# Editing an antibody Fv against a DUF559 domain-containing protein

The target is a DUF559 domain-containing protein from unclassified Ignavibacteriota, and the sequence shown may be just one domain of it.

Target sequence: MKFIPYNTELKLRARELRKRLTKAERKIWADFLSSLNIPIKRQKVLDNYIVDFYCSKAKLVIEVDGDSHSTKDGIEYDEHRTAVLESFGLEVIRFTNDEVLFEFNKVQDTIIEKIASKAGIGIEELI

The site is mostly helical, spanning Thr22 to Asp31 and Thr96 to Glu103, with loop residue Asp67 also included. All structures and binding changes here are computational predictions, not observations.

Starting Fv: VH: DVKLVESGGGLVKLGGSLKLSCAASGFTFSDYIMSWVRQTPEKRLELVAVISGRAGYTYYPDTVKGRFTISRDNAQNTLYLQMSSLKSEDTALYYCARYKSEDSGALDYWGQGTTLTVSS VL: DVVMTQTPLSLPVSLGDQASISCRSSQSLEYFGDVMELHWYLQKPGQSPKLLIYKASNRDSGVPDRFSGSGSGTDFTLKISRVEAEDLGVYFCSQDRDMRPTFGGGTKLEIK

Predicted structure:
Amino acid sequence: MKFIPYNTELKLRARELRKRLTKAERKIWADFLSSLNIPIKRQKVLDNYIVDFYCSKAKLVIEVDGDSHSTKDGIEYDEHRTAVLESFGLEVIRFTNDEVLFEFNKVQDTIIEKIASKAGIGIEELI
Amino acid sequence: DVKLVESGGGLVKLGGSLKLSCAASGFTFSDYIMSWVRQTPEKRLELVAVISGRAGYTYYPDTVKGRFTISRDNAQNTLYLQMSSLKSEDTALYYCARYKSEDSGALDYWGQGTTLTVSS
Amino acid sequence: DVVMTQTPLSLPVSLGDQASISCRSSQSLEYFGDVMELHWYLQKPGQSPKLLIYKASNRDSGVPDRFSGSGSGTDFTLKISRVEAEDLGVYFCSQDRDMRPTFGGGTKLEIK
């Protein structure tokens, strides 16, 4: 496997993050996102950020919140990160770990509606 | 030190009601998913109810759904299980148990349990 | 629901023996191959269960290194390299793939 010289640190960090995914992140991928009829990337490098899930066709970033998102510094970081991603024409939607683990059907419905609307395809084509 | 102390068990007739309590100390109670797990006379362990740290989400297996209600008082560090329409198969030792983290359902601390006996 | 099957139901040993307990799940317990949502508990006589091993192979705090867990997918093993008197009791495996634990039927480790 070849390293890309300048982006090697971000790609290595993305690989390490995939090994340390939360249970909620693993569940939403394994039980839902990986089976959609539209490409979804995991731990995608966008600008100077690594996002949990990315659908390029829908211009959609999907985030599952971790513990770092609950601190004041984490909140300020997330707000700036979201503003940068939105400046590229991306929409960011967020779910808590509890929503994914305990309200999974609602999470699925929200994501399906958002992707179908933004990508301009029927829901039945996406499932 | 993490400590969980159950109370409120006893002898109840078929169709009766009983409320269990679990006093928690030694940790930030509101940060943890909490559960009730019962051990039957045959020594089998069964999850009975789960509640998220902020009490926004609950779960019940079909065997108790609609009859049992888990709740918590984060100001008093107390977990509850309200039981109604009790059946003979509800006879068990009821444990209060803590999830290891929001990311793991390994149960890292258990109370000593309180016994419910349902008599005919 | 994920059904957990333990063997043997009873395991008589002499102190100092090696012991091996098997746990099988009705569904795979791995996401991405690296994380196994399988846990082990010990319930000593007259006590509540205590967490021993989490995520198949990680010893909980204070658990002696004579305990080791292994396995993947649907097949898991708990090993005790040298059984001591304090290890006697009932061992339970448990899964929490969806944060909804289910438990094996238990294995009683007892003196011959």

Residues are numbered sequentially along each chain, not by an antibody scheme. Binder residues are marked heavy-chain or light-chain. The baseline is the best design so far, initially this Fv, which has no reliable modelled placement on the target.

## Round 1: isoleucine in place of light-chain Tyr31, glutamate in place of light-chain Asp96

The predicted binding outlook for these CDR-L1 and CDR-L3 edits is negative. Neither design settles convincingly on the target, so contacts offer no explanation and neither edit can be blamed alone. Both are dropped.

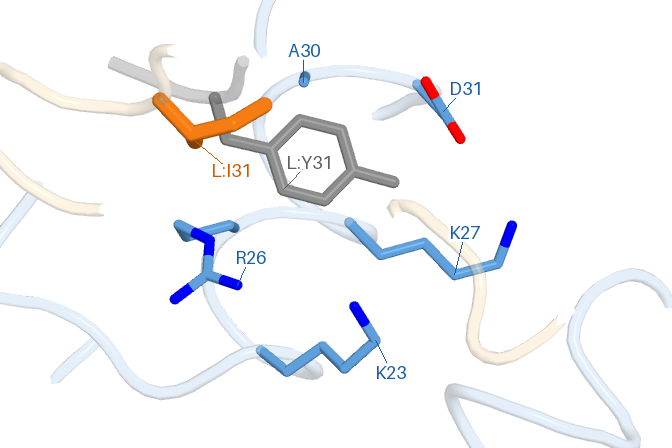
Isoleucine in place of light-chain Tyr31 near target Lys23, Arg26 and Lys27, with the old side chain gray, the new one orange and target residues blue. These views use one predicted model apiece and draw its polar contacts as dashes; only those that persist from model to model count as bonds in the text.

## Round 2: lysine in place of heavy-chain Tyr57

With this CDR-H2 edit, predicted engagement of the target intensifies. The Fv now takes a defined position, with the lysine lying against target Phe102 and Glu103 and forming a salt bridge to the latter. Lysine plausibly suits this spot because its hydrocarbon stem can rest on an aromatic ring while its charged tip reaches a carboxylate. The edit joins the baseline.

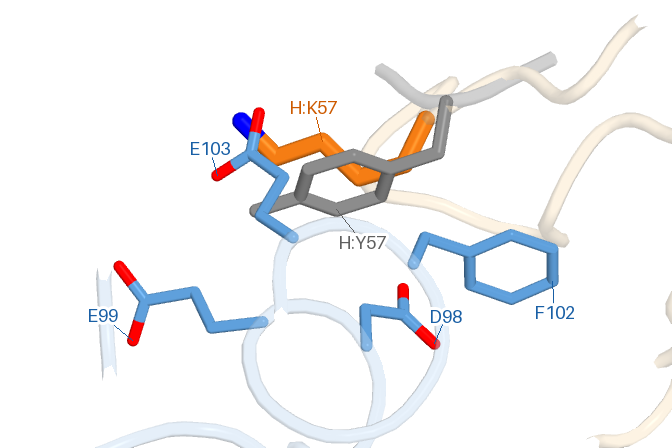
Lysine in place of heavy-chain Tyr57, with target Asp98, Glu99, Phe102 and Glu103.

## Round 3: glutamine in place of light-chain Met99

The computed call on this CDR-L3 edit is unfavorable. Methionine rests against target Lys23 and Leu101, whereas with glutamine the Fv can no longer be placed reliably. A polar amide is probably a poor partner for leucine and the nonpolar stem of lysine. Methionine stays.

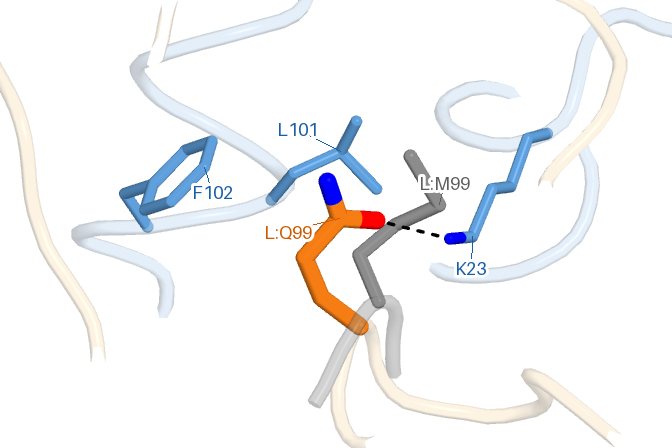
Glutamine in place of light-chain Met99, with target Lys23, Leu101 and Phe102.

## Round 4: valine in place of heavy-chain Thr58

This CDR-H2 edit brings essentially no change in predicted binding. Threonine and valine are similar in shape, and each only grazes target Phe102, so exchanging a hydroxyl for a methyl seems to matter little. The baseline keeps threonine.

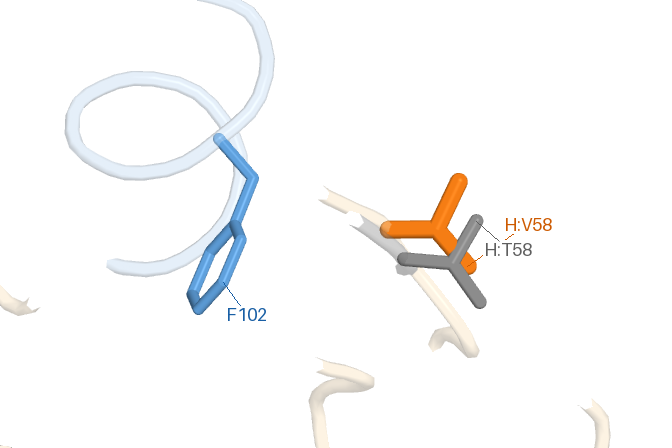
Valine in place of heavy-chain Thr58, with target Phe102.

## Round 5: leucine in place of light-chain Tyr31, glycine in place of light-chain Phe32

With both CDR-L1 edits, the complex is expected to be more stable. The tyrosine contacts only target Arg26, while leucine lies along Lys23, Arg26 and Lys27 and adds a backbone hydrogen bond to Arg26. Glycine gives up the phenylalanine's contacts with target Leu21 and Trp29 and just brushes Arg26. Light-chain Glu37 also comes up against target Lys23.

Removing the bulky rings may let the loop settle closer to this basic helix, though the credit cannot be divided between the edits. Both are carried forward.

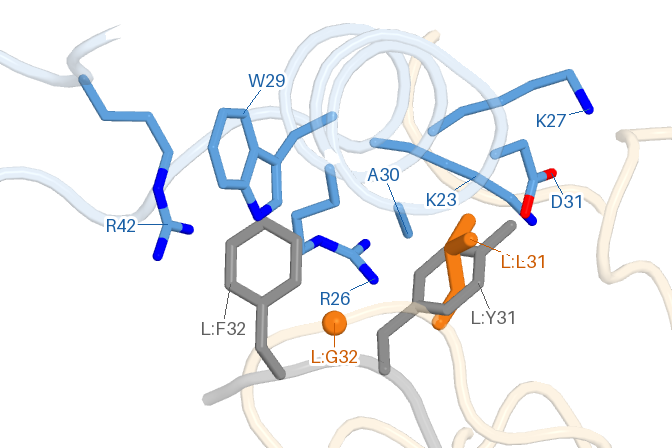
Leucine and glycine in place of light-chain Tyr31 and Phe32, with target residues including Lys23, Arg26, Lys27 and Trp29.

## Round 6: tyrosine in place of light-chain Leu31, isoleucine in place of light-chain Met99

Swapped into the baseline, this pair impairs predicted binding. Tyrosine reaches target Ala30 and hydrogen-bonds to Asp31, but lacks leucine's Lys23 contact and backbone bond to Arg26. Isoleucine keeps target Leu101 and trades Lys23 for Phe102.

Heavy-chain Asp103 also loses its hold on target Thr22 and Lys23, while heavy-chain Glu102 gains a backbone bond to Lys23 and heavy-chain Tyr59 meets target Phe102. The rearrangement around Lys23 may be the cost, but this round cannot assign it to either edit. Neither is kept.

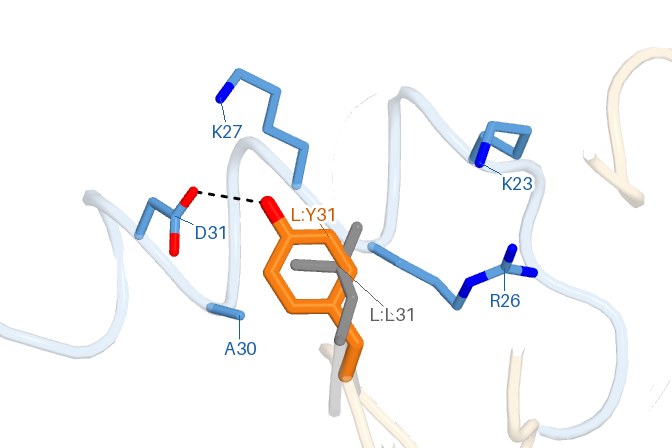
Tyrosine in place of light-chain Leu31, with target Lys23, Arg26, Lys27, Ala30 and Asp31.

## Round 7: glutamate in place of heavy-chain Ala55

The modelled binding outlook for this CDR-H2 edit is positive. Alanine only skims target Asp98, whereas glutamate lies against Thr96 and Asp98 and hydrogen-bonds to Thr96. Heavy-chain Ser52 now meets target Asp98, and heavy-chain Lys57 extends its contact to Asp98 and Glu99, although heavy-chain Asp103 no longer leans on target Lys23.

The new hydrogen bond and snugger loop apparently outweigh placing a negative charge near Asp98. Glutamate enters the baseline.

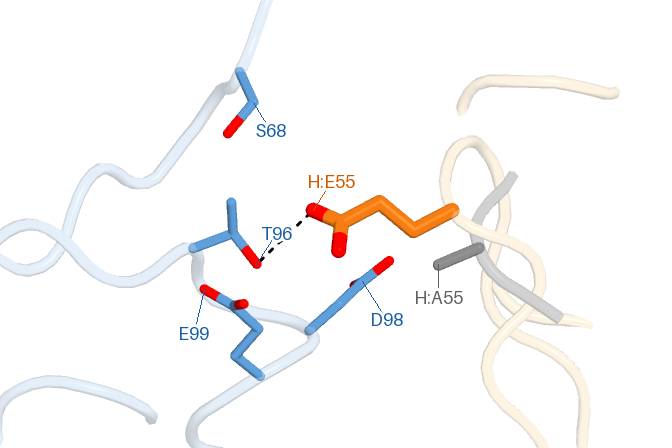
Glutamate in place of heavy-chain Ala55, with target Ser68, Thr96, Asp98 and Glu99.

## Round 8: tyrosine in place of light-chain Leu31

With this edit alone, computed engagement of the target wanes. Tyrosine retains target Lys23, Lys27 and the backbone bond to Arg26, and again hydrogen-bonds to Asp31, but it does not lie against Arg26 as leucine does. Heavy-chain Tyr59 gains target Phe102, while heavy-chain Lys57 loses Glu99 and heavy-chain Glu102 loses its hydrogen bond to Asn97.

The larger ring may shift the Fv enough to disturb the heavy-chain contacts. Leucine stays, now favored over tyrosine in a direct comparison.

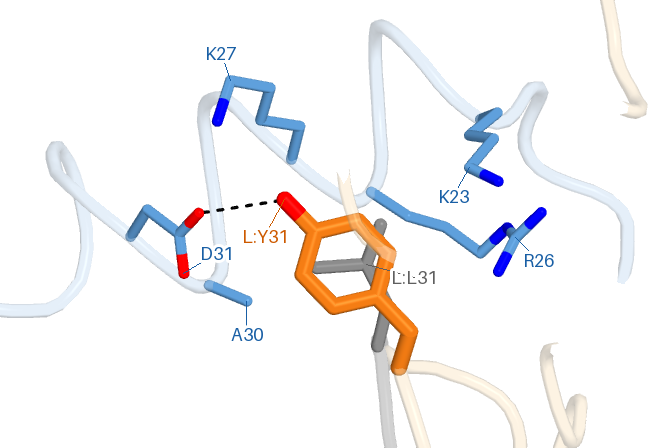
Tyrosine in place of light-chain Leu31, with target Lys23, Arg26, Lys27 and Asp31.

## Round 9: glutamine in place of heavy-chain Lys57

For this edit, the predicted effect on binding is unfavorable. Glutamine still touches target Phe102 and Glu103, but the salt bridge disappears, along with the contacts to Asp98 and Glu99. Since lysine outperforms both tyrosine and glutamine, positive charge is probably what this acidic patch rewards. Lysine remains.

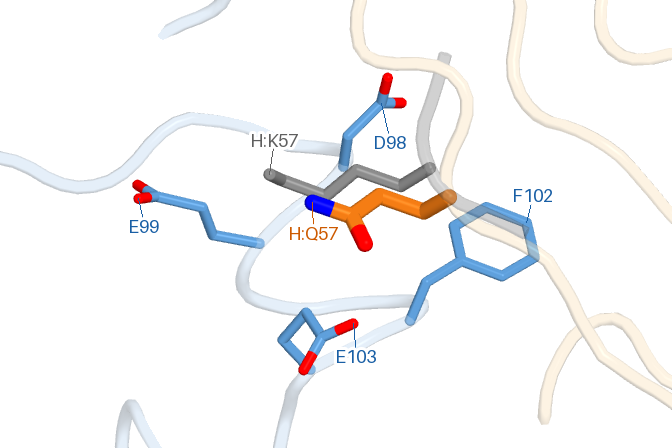
Glutamine in place of heavy-chain Lys57, with target Asp98, Glu99, Phe102 and Glu103.

## Round 10: isoleucine in place of light-chain Met99

On its own, this edit yields no real change in modelled binding. Isoleucine preserves methionine's contacts with target Lys23 and Leu101 and adds Phe102. Set beside the glutamine result, this suggests that nonpolar character matters more than exact shape. It also points to tyrosine as the likelier liability in round 6. The baseline retains methionine.

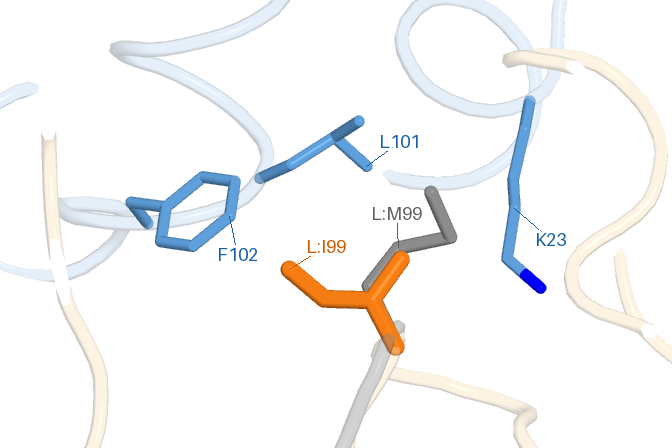
Isoleucine in place of light-chain Met99, with target Lys23, Leu101 and Phe102.

## Round 11: tyrosine in place of light-chain Asp60

Given this CDR-L2 edit, the complex is predicted to be about as stable as before. Neither residue makes lasting contact with the target, so the aromatic ring has no evident partner. Heavy-chain Arg54 comes to rest against target Asp67 without clear benefit. The edit is set aside.

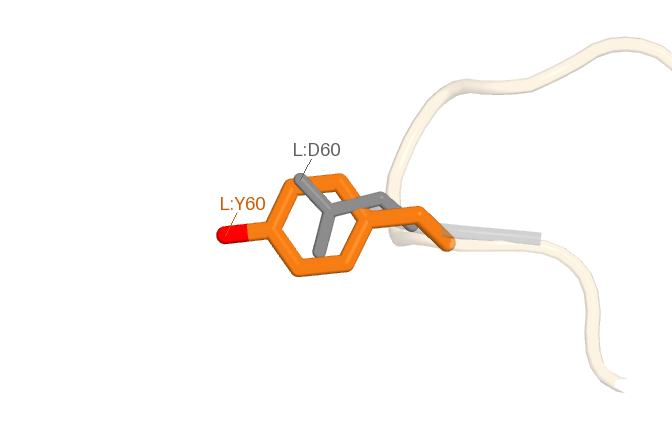
Tyrosine in place of light-chain Asp60, with no target residue near enough to show.

## Round 12: glutamine in place of light-chain Asp98

Introduced into the baseline, this CDR-L3 edit leaves predicted binding much the same. Aspartate forms a salt bridge with target Lys27 but sits near the like-charged Asp31. Neutral glutamine hydrogen-bonds to both. Losing the attraction and relieving the repulsion may roughly cancel. Aspartate stays.

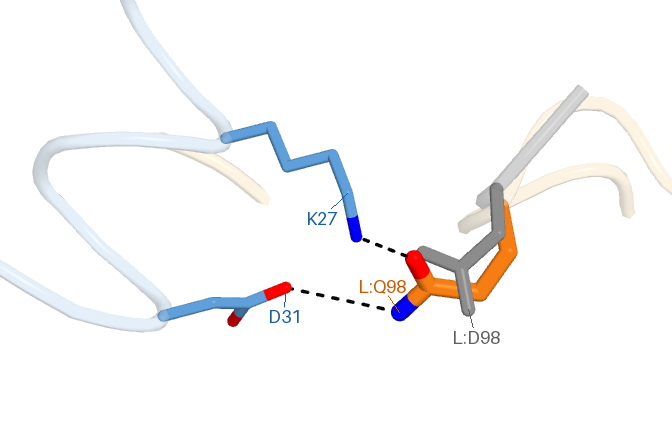
Glutamine in place of light-chain Asp98, with target Lys27 and Asp31.

## Round 13: valine in place of heavy-chain Ser104

The computed binding outlook for this edit is neutral. Although the position is in CDR-H3, neither serine nor valine consistently reaches the target, so the added nonpolar surface probably has nothing there to cover. The baseline is unchanged.

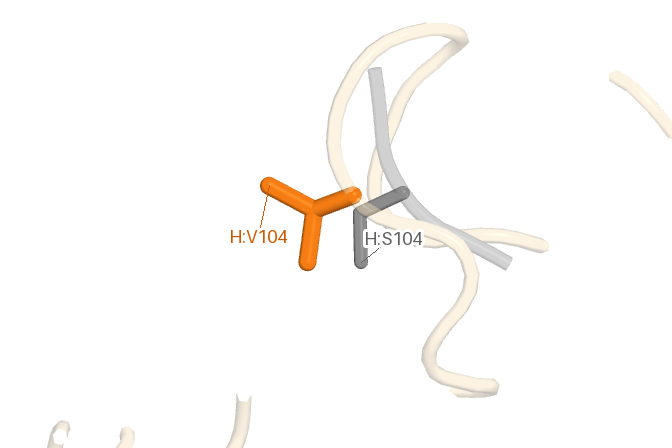
Valine in place of heavy-chain Ser104, with no target residue within drawing range.

## Round 14: aspartate in place of light-chain Asn58

With this CDR-L2 edit, predicted engagement persists at about the same level. Neither side chain holds a contact with the target. Elsewhere, heavy-chain Asp103 regains target Lys23 while heavy-chain Glu102 loses its bond to Asn97, changes that may offset each other. The edit is not adopted.

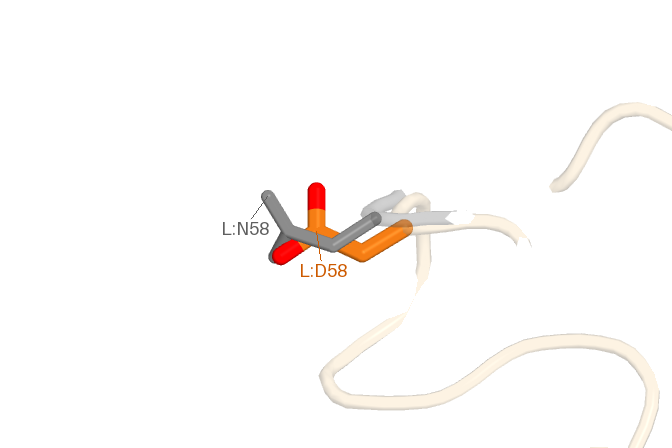
Aspartate in place of light-chain Asn58, with no target residue close enough to appear.

## Round 15: isoleucine in place of light-chain Val35

The model's call on this CDR-L1 edit is neutral. Both branched side chains rest against target Arg26, and the extra carbon finds no new partner. Valine stays.

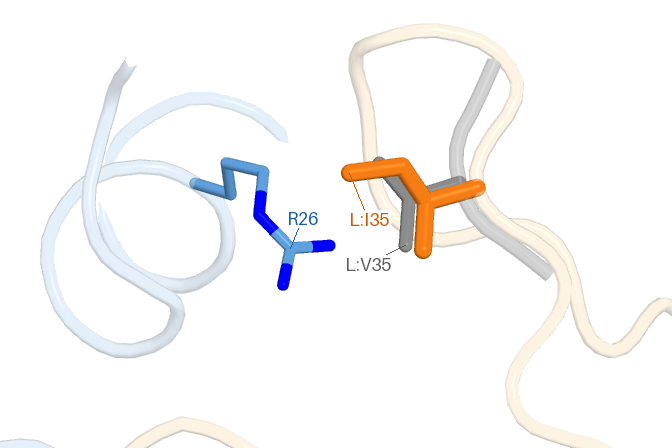
Isoleucine in place of light-chain Val35, with target Arg26.

## The resulting design

The best design overall is the baseline set in round 7. It carries heavy-chain Glu55 and Lys57 with light-chain Leu31 and Gly32. It is predicted to bind far better than the starting Fv, and its modelled interface is moderately confident.

Final Fv: VH: DVKLVESGGGLVKLGGSLKLSCAASGFTFSDYIMSWVRQTPEKRLELVAVISGREGKTYYPDTVKGRFTISRDNAQNTLYLQMSSLKSEDTALYYCARYKSEDSGALDYWGQGTTLTVSS VL: DVVMTQTPLSLPVSLGDQASISCRSSQSLELGGDVMELHWYLQKPGQSPKLLIYKASNRDSGVPDRFSGSGSGTDFTLKISRVEAEDLGVYFCSQDRDMRPTFGGGTKLEIK

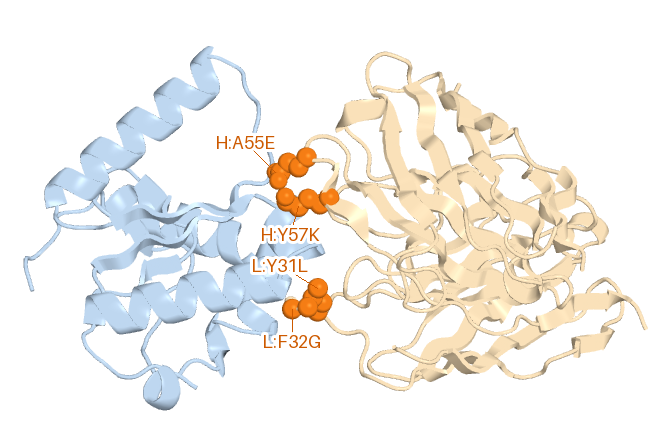
The whole final complex, with the target pale blue, the binder pale orange and side chains that differ from the start as orange spheres.

## What this target wants from a binder

At the acidic patch around target Phe102, the predictions favor a long, positive side chain at heavy-chain 57, where lysine pairs with Glu103. They also favor glutamate over alanine at heavy-chain 55, reaching target Thr96. Heavy-chain Ile33, Val50 and Ser52 surround Phe102, and heavy-chain Arg54 pairs with target Asp67, though none of these is varied.

Along the basic helix of target Lys23, Arg26 and Lys27, the predictions favor leucine at light-chain 31, accompanied by glycine at 32, whose separate contribution is unknown. Light-chain 99 needs a nonpolar side chain, methionine or isoleucine, against target Leu101. Light-chain Glu37, Asp96 and Asp98 supply complementary negative charge, although glutamine serves about as well at 98.

The models argue against uncharged tyrosine or glutamine at heavy-chain 57, tyrosine at light-chain 31 despite its extra hydrogen bond, and glutamine at light-chain 99. Conservative swaps at the rim and edits that do not reach the target bring little predicted gain.